# Mutating a helical minibinder against an HxlR-type protein

This site on an HTH hxlR-type domain-containing protein from Bacillota posed a problem of mixed chemistry. Acidic side chains and exposed loop backbone lay among tyrosine, leucine and histidine residues, and any polar group that a binder covered would have to give up some of its water. The starting binder had 87 residues and met the site with two helices.

Target sequence: MYLNEFDATMKLIQGKWKIMILYELYESKTVRFNELQKYIEKISHKTLTNQLRELEQDQLIQRKIFKEVPPHVEYSLTESGQSMIPVLDVICNWGLEHISHDKIQRLLCNEE

Starting binder sequence: PSEEDLKEIKRLKKEIKKLKAKLKKVRKKMQKLLKEIDEVRKKGGNSKEAKRKIKALMKPYKAANKIRRKLKRKLRKAERELEKVQQ

Here is the predicted structure of the unmutated complex.
């Protein structure tokens, strides 16, 4: 149960990793676990596993298993996850317009 | 690795180098625009003129970010293809 609509929405993307994961999946289209861990510097295997599970449970990402030998797994945005990107871009652009850049340690909406 | 594989590796590495250089240039342009926005904010604060200038600078910033996203997508695809050929 959530207090209100903002509480419900913000909990989908809370923490320091979920927004990074969503942007990387948007920009790379589909990635393997190891590629994602490489692209998001300093995230542990355990943390990435937990973040991906939560995002999948919240239906923002999807996991696809490829039946090759050895089998592999790729992650991508769902339609819902894709629709979140413009919302995040609005938040990012608002921040760039109103908050001094020297107060911001890391920019996420234009990250590699 | 086959001779065909070695040629593909060389082609992909050259493409990746070109994409990284283009990304560097676009990112430098975006960083310069962010610095200009910060300078306008420091001089004009919350004035109507400062807000107008910042909004005008956000236009080329957003356009550059669209190009950056396109280039990054191409780079990630090329990197994945290179990894496949080397495996």
């Amino acid at each position: 149960m959530y207090l209100n609509e903002f509480d419900a929405t913000m909990k989908l993307i809370q923490g320091k990793w979920k927004i990074m994961i969503l942007y990387e999946l948007y920009e790379s289209k589909t990635v393997r676990f190891n590629e994602l861990q490489k692209y998001i510097e300093k995230i542990s295997h355990k943390t990435l596993t937990n973040q991906l599970r939560e995002l999948e449970q919240d239906q923002l990402i999807q996991r696809k298993i490829f039946k090759e030998v050895p089998p592999h797994v790729e992650y991508s945005l769902t339609e819902s996850g894709q629709s979140m990107i413009p919302v995040l871009d609005v938040i990012c652009n608002w921040g760039l317009e109103h908050i001094s850049h020297d107060k911001i340690q890391r920019l996420l909406c234009n990250e590699e | 690795p086959s001779e065909e594989d070695l040629k593909e590796i060389k082609r992909l590495k050259k493409e990746i180098k070109k994409l990284k250089a283009k990304l560097k240039k676009v990112r430098k342009k975006m960083q310069k625009l962010l610095k200009e926005i910060d300078e306008v904010r420091k001089k004009g604060g919350n004035s109507k003129e400062a807000k107008r200038k910042i909004k005008a600078l956000m236009k080329p910033y957003k356009a550059a970010n669209k190009i950056r996203r396109k280039l990054k997508r191409k780079l990630r695809k090329a990197e994945r293809e290179l990894e496949k050929v080397q495996q």

All structures and binding effects described here were computed, and none was measured. Each mutant was built on the best design so far, called the reference, and compared with it. Mutations always refer to the binder.

## R41L

R41L, in helix 1, was predicted to stabilize the complex. The arginine had hydrogen-bonded to the backbone of target Leu96 and Glu97 and rested against Ser100, whereas the leucine lay against target Glu97 and His98. A compact nonpolar side chain may have suited this helix end well enough to outweigh the lost bonds, which included those from binder Asn65 and Arg69 to the target's Cys109 backbone. This mutant became the reference.

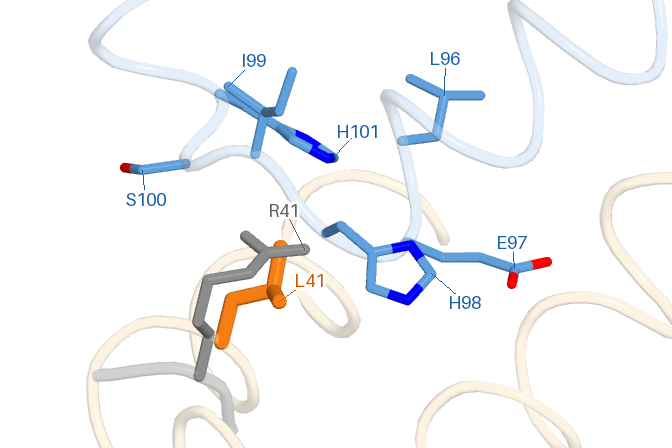
R41L beside target Leu96 through His101, with the old side chain gray, the new one orange and target residues blue. Each close-up shows one of several predicted models, with close polar atoms joined by dashes; the discussion ignores those that don't recur across predictions.

## R73H and R76V

With R73H and R76V in helix 2, predicted affinity was essentially unchanged. Binder His73 kept the hydrogen bond to the backbone of target Tyr26 and added packing against Tyr26 and Lys29. Binder Val76 still touched target Ser28 but gave up the arginine's hydrogen bond to it, its salt bridge to Glu24 and its contact with Tyr39. Gains and losses may have cancelled, and the reference stayed.

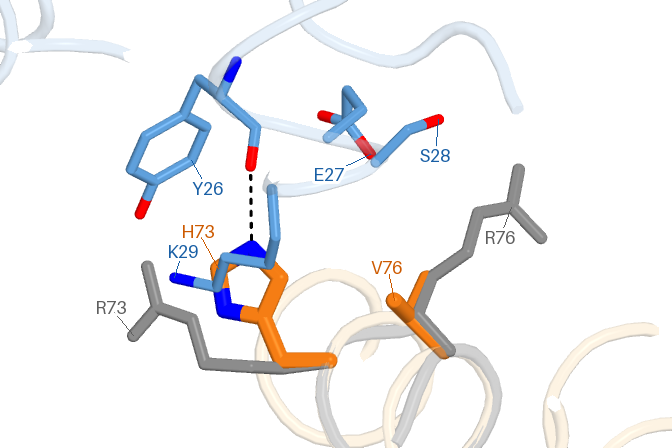
R73H and R76V near target Tyr26, Ser28 and Lys29, with the old binder overlaid on the new pose.

## N65D and K72T

With N65D and K72T, both in helix 2, the modelled interaction got weaker. Binder position 65 only grazed the target before and after. Binder Lys72, however, had formed salt bridges with target Glu24 and Glu27, and threonine merely touched Glu27. Removing a positive charge while adding a negative one probably suited this acidic region poorly. Neither mutation was kept.

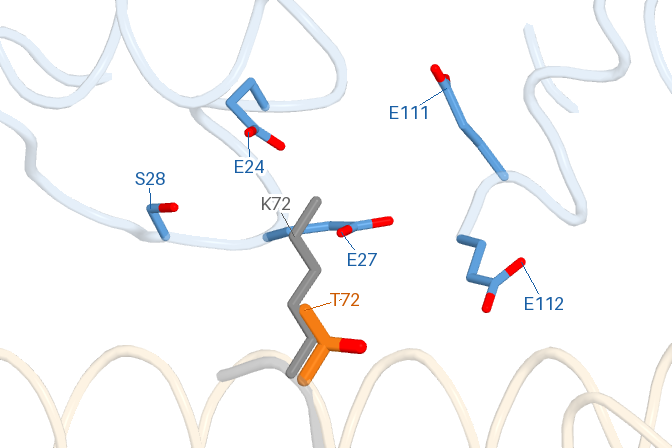
K72T with target Glu24, Glu27, Glu111 and Glu112.

## L34I, R76V, R80E and E83K

Combining L34I, R76V, R80E and E83K decreased predicted affinity. In helix 1, Ile34 kept contact with target His101 but lost a backbone hydrogen bond to it and traded Leu96 for Leu107. In helix 2, Lys83 gained a salt bridge to target Glu35 while Glu80 lost one, so the charge clash simply moved. Binder Val76 again gave up target Glu24. The set was dropped, with no single cause isolated.

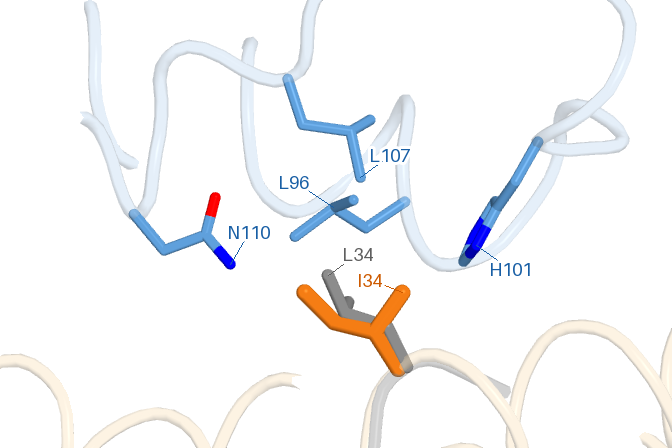
L34I among target Leu96, His101, Leu107 and Asn110.

## R76E

On its own, R76E was predicted to destabilize the complex. The glutamate preserved a hydrogen bond to target Ser28, but lost Tyr39 and put a negative charge near Glu24, the arginine's former partner. Since neutral valine had been tolerated here alongside R73H, repulsion seemed a likelier explanation than the missing salt bridge alone. The reference was unchanged.

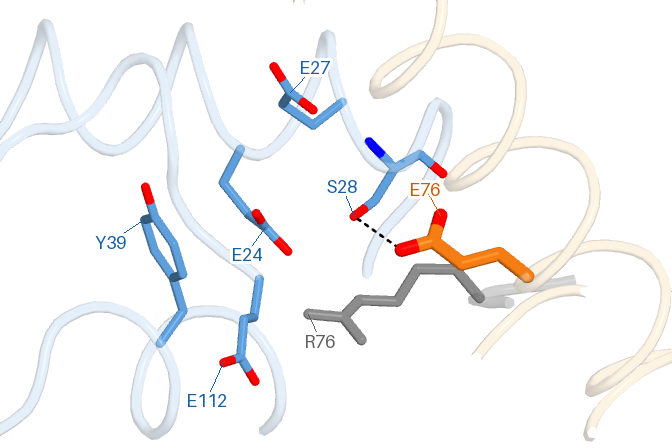
R76E near target Glu24, Ser28 and Tyr39.

## R69W

R69W sharply decreased predicted affinity and was discarded. In the middle of helix 2, Arg69 had lain against target Tyr26 and formed salt bridges with Glu27 and Asp89. The mutant could not be placed reliably on the target, so its contacts were unknown. A bulky neutral ring was presumably a poor substitute for a flexible cation between those acids.

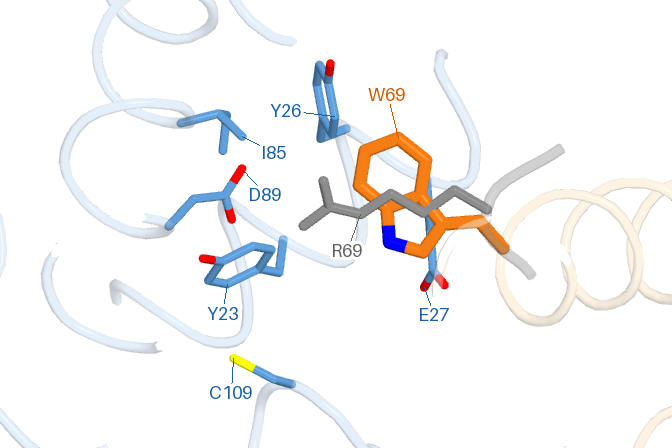
R69W with target Tyr26, Glu27, Asp89 and Cys109.

## P60K, Y61K and K77D

Together, P60K, Y61K and K77D in helix 2 made the modelled interaction weaker and were not kept. Binder Tyr61 had touched target Leu96 and hydrogen-bonded to Asn110. Lysine lost that packing but bonded to both Asn93 and Asn110. Binder positions 60 and 77 had no lasting target contact before or after, while binder Arg68 lost its bond to the target's Cys109 backbone. The contacts did not reveal which mutation was responsible.

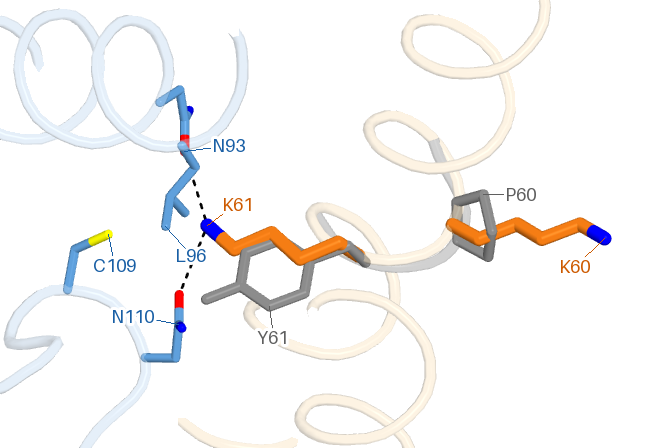
Y61K and P60K with target Asn93, Leu96 and Asn110.

## I37V, Y61K, R73H and E81A

After I37V, Y61K, R73H and E81A, predicted affinity increased, and all four entered the reference. Binder Val37 touched target His101 as isoleucine had, and binder Lys61 again exchanged packing on target Leu96 for a hydrogen bond to Asn93. Binder His73 leaned on target Lys29 in place of the arginine's bond to the Tyr26 backbone, while binder position 81 stayed out of steady contact. Y61K had now made the same bonds in a loss and a gain, so those bonds alone could not explain either result.

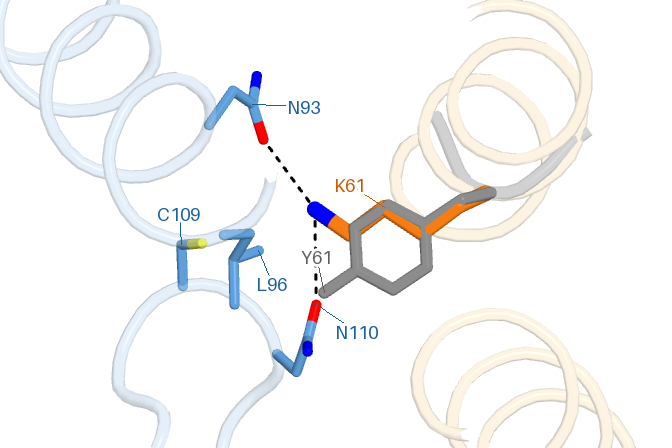
Y61K beside target Asn93, Leu96, Cys109 and Asn110.

## R27K and E79L

The pair R27K and E79L was predicted to destabilize the complex greatly and was dropped. Binder Arg27, in helix 1, had formed a salt bridge with target Glu111, whereas lysine only rested against Glu112. In helix 2, Glu79 had just brushed target Tyr39, and leucine found no steady partner. Arginine's broad charged group may have engaged the acidic tail better, but these modest changes did not account for so large a loss.

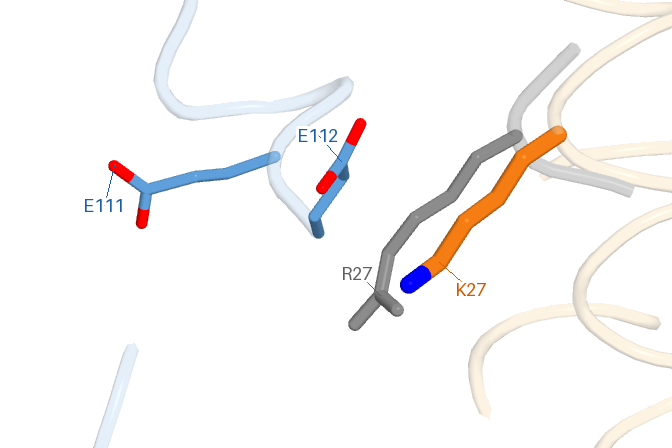
R27K with target Glu111 and Glu112.

## K51R and K62N

With K51R and K62N in helix 2, the modelled interaction got stronger. Binder Lys51 had lacked a steady contact, but arginine hydrogen-bonded to target His98 and the Glu97 backbone. Binder Asn62 turned simple packing against target Asn93 into a hydrogen bond, and binder Arg69 regained the target's Cys109 backbone. Better-matched polar groups plausibly explained the gain, although their separate shares were unknown. Both mutations were carried forward.

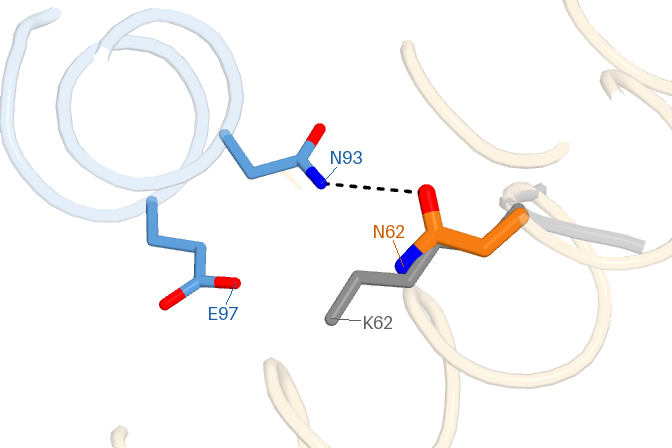
K62N near target Asn93 and Glu97.

## L34F, R68K and H73D

L34F, R68K and H73D brought a large decrease in predicted affinity, and no dependable bound arrangement emerged. Binder Leu34 had nestled among target Leu96, His101 and Asn110. Binder Arg68 had paired with target Glu27 and Glu111 and bonded to the Cys109 backbone, while binder His73 had touched target Lys29. Phenylalanine may have been too bulky, or lysine unable to reproduce arginine's network. The reference stayed as it was.

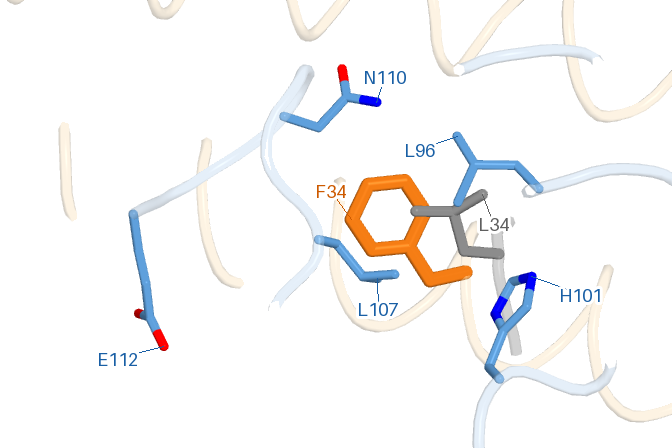
L34F among target Leu96, His101, Leu107 and Asn110.

## A50G, R76V and K77D

A50G, R76V and K77D, all in helix 2, were together predicted to stabilize the complex and joined the reference. Binder Val76 lost the salt bridge to target Glu24 but sat against Ser28 and Lys29. Binder Asp77 formed a salt bridge with target Lys29, where the old lysine had made no steady contact. Binder position 50 remained off the interface, and binder His73 gained packing and a backbone bond with target Tyr26.

Replacing positive side chains near a target lysine plausibly improved the charge match. Context appeared to matter, since K77D had found no partner earlier, when the binder still carried Arg73 and Arg76.

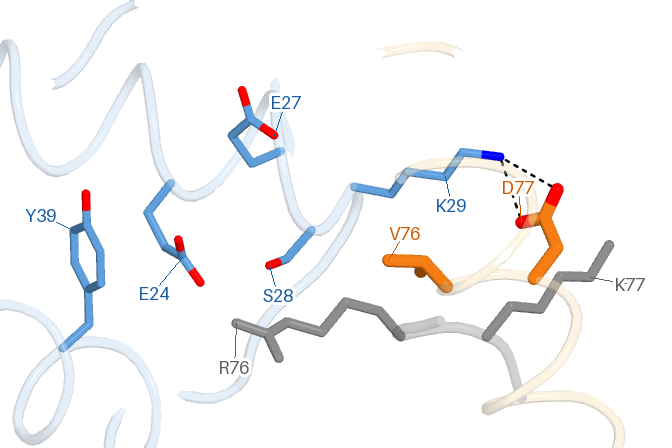
R76V and K77D with target Glu24, Ser28, Lys29 and Tyr39.

## L41F, I54H and K72H

L41F, I54H and K72H weakened the modelled interaction and were set aside. Binder Phe41 extended leucine's contacts to target Ile99 and Ser100, but binder Leu34 lost its backbone bond to target His101 and binder Val37 lost its packing there. Binder His54 touched target Glu97 as isoleucine had. Binder His72 bonded to the backbone of target Glu27 but lacked lysine's salt bridge to Glu111. Crowding by the phenyl ring or the loss of charge could have outweighed the new contacts.

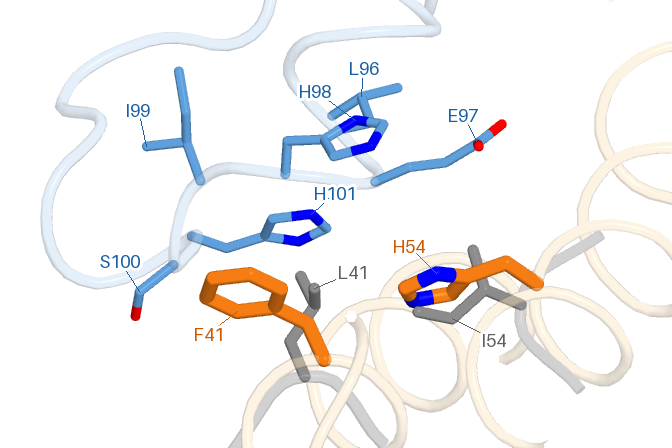
L41F and I54H beside target Leu96 through His101.

## Q31Y and R69I

Q31Y and R69I together decreased predicted affinity, so neither was retained. In helix 1, Gln31 had hydrogen-bonded to target Glu112, whereas tyrosine made no persistent contact. Binder Ile69 still touched target Tyr26 but lost the salt bridges to Glu27 and Asp89 and the bond to the Cys109 backbone. Each mutation removed a partner for the target's acids, and either could have contributed.

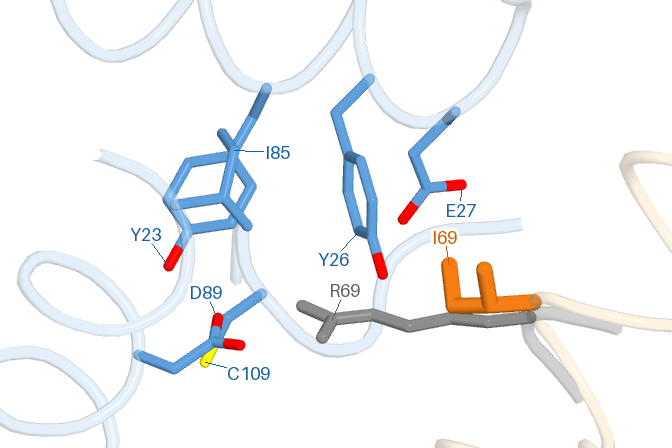
R69I with target Tyr26, Glu27, Asp89 and Cys109.

## R68A and R69L

When R68A and R69L were combined, the modelled interaction got much weaker, leaving the reference in place. Binder Ala68 still touched target Glu111 and binder Leu69 touched target Tyr26, but the arginines' salt bridges to Glu27, Asp89 and Glu111 were gone. Nonpolar contact apparently could not replace charge pairing in this acidic patch.

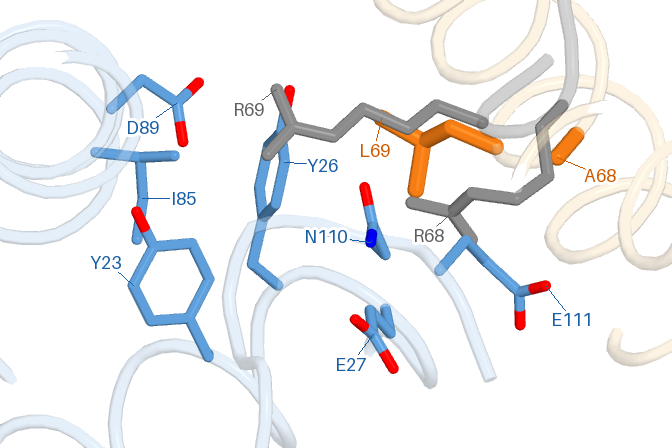
R68A and R69L near target Tyr26, Glu27, Asp89 and Glu111.

## L41F, R51L, K61N and K72E

L41F, R51L, K61N and K72E were predicted to destabilize the complex severely, and none was kept. The mutant's position on the target was too uncertain to assign new contacts. In the reference, binder Leu41 had rested against target Glu97 and His98, and binder Arg51 had hydrogen-bonded to the same pair. Binder Lys61 had bonded to target Asn93 and Asn110, while binder Lys72 had formed a salt bridge with target Glu111. Leucine's side chain offered no hydrogen bonds, asparagine may have lacked lysine's reach, and glutamate probably repelled the nearby acids, but no single cause could be separated.

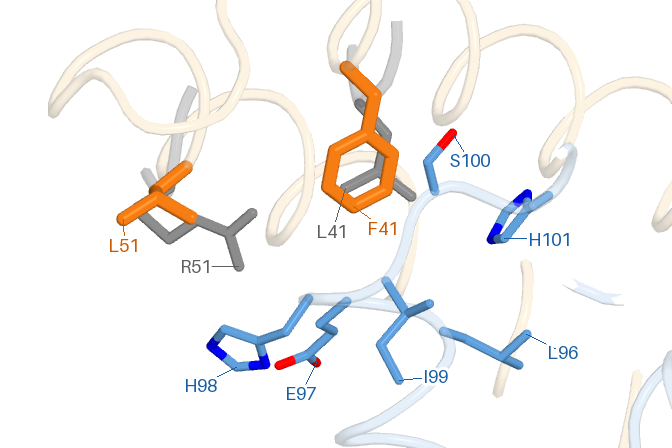
L41F and R51L beside target Leu96 through His101.

## The final design and what the target wants

The best design overall carried I37V, R41L, A50G, K51R, Y61K, K62N, R73H, R76V, K77D and E81A. Its predicted affinity was far higher than that of the starting binder, and its interface was modelled with confidence.

Final binder sequence: PSEEDLKEIKRLKKEIKKLKAKLKKVRKKMQKLLKEVDEVLKKGGNSKEGRRKIKALMKPKNAANKIRRKLKHKLVDAERALEKVQQ

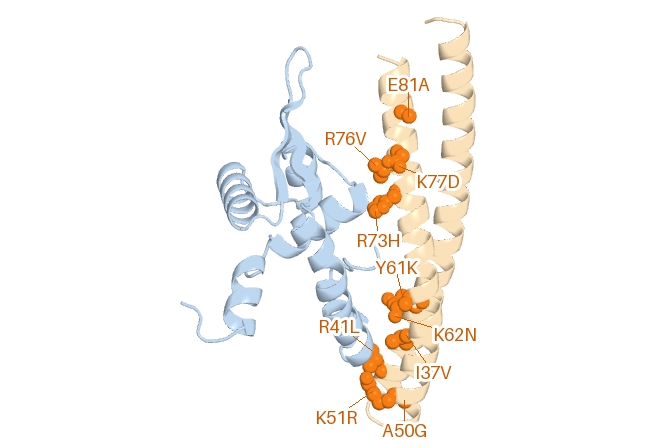
The whole final complex, with the target pale blue, the binder pale orange and side chains that differ from the start as orange spheres.

The predictions favored long, positive side chains at the centre of helix 2, where binder Arg68, Arg69 and Lys72 faced the patch formed by target Glu27, Asp89 and Glu111. The evidence was most direct for Arg69, the only one mutated alone. Binder Arg27 and Gln31 also engaged the acidic tail. Near target Lys29 the preference changed, and the favored binder combination was His73, a small nonpolar Val76 and an acidic Asp77.

Along the target stretch from Asn93 to His101, the models favored moderately sized aliphatic residues on binder helix 1 (Leu34, Val37 and Leu41) and hydrogen-bond donors on helix 2 (Arg51, Lys61 and Asn62). Only Leu41 was predicted to help in isolation.

The predictions argued against tryptophan at binder position 69 and glutamate at 76. Less directly, the combined mutants warned against aromatic rings at 34 or 41, lysine in place of arginine at 27 or 68, and any loss of positive charge at 68, 69 or 72.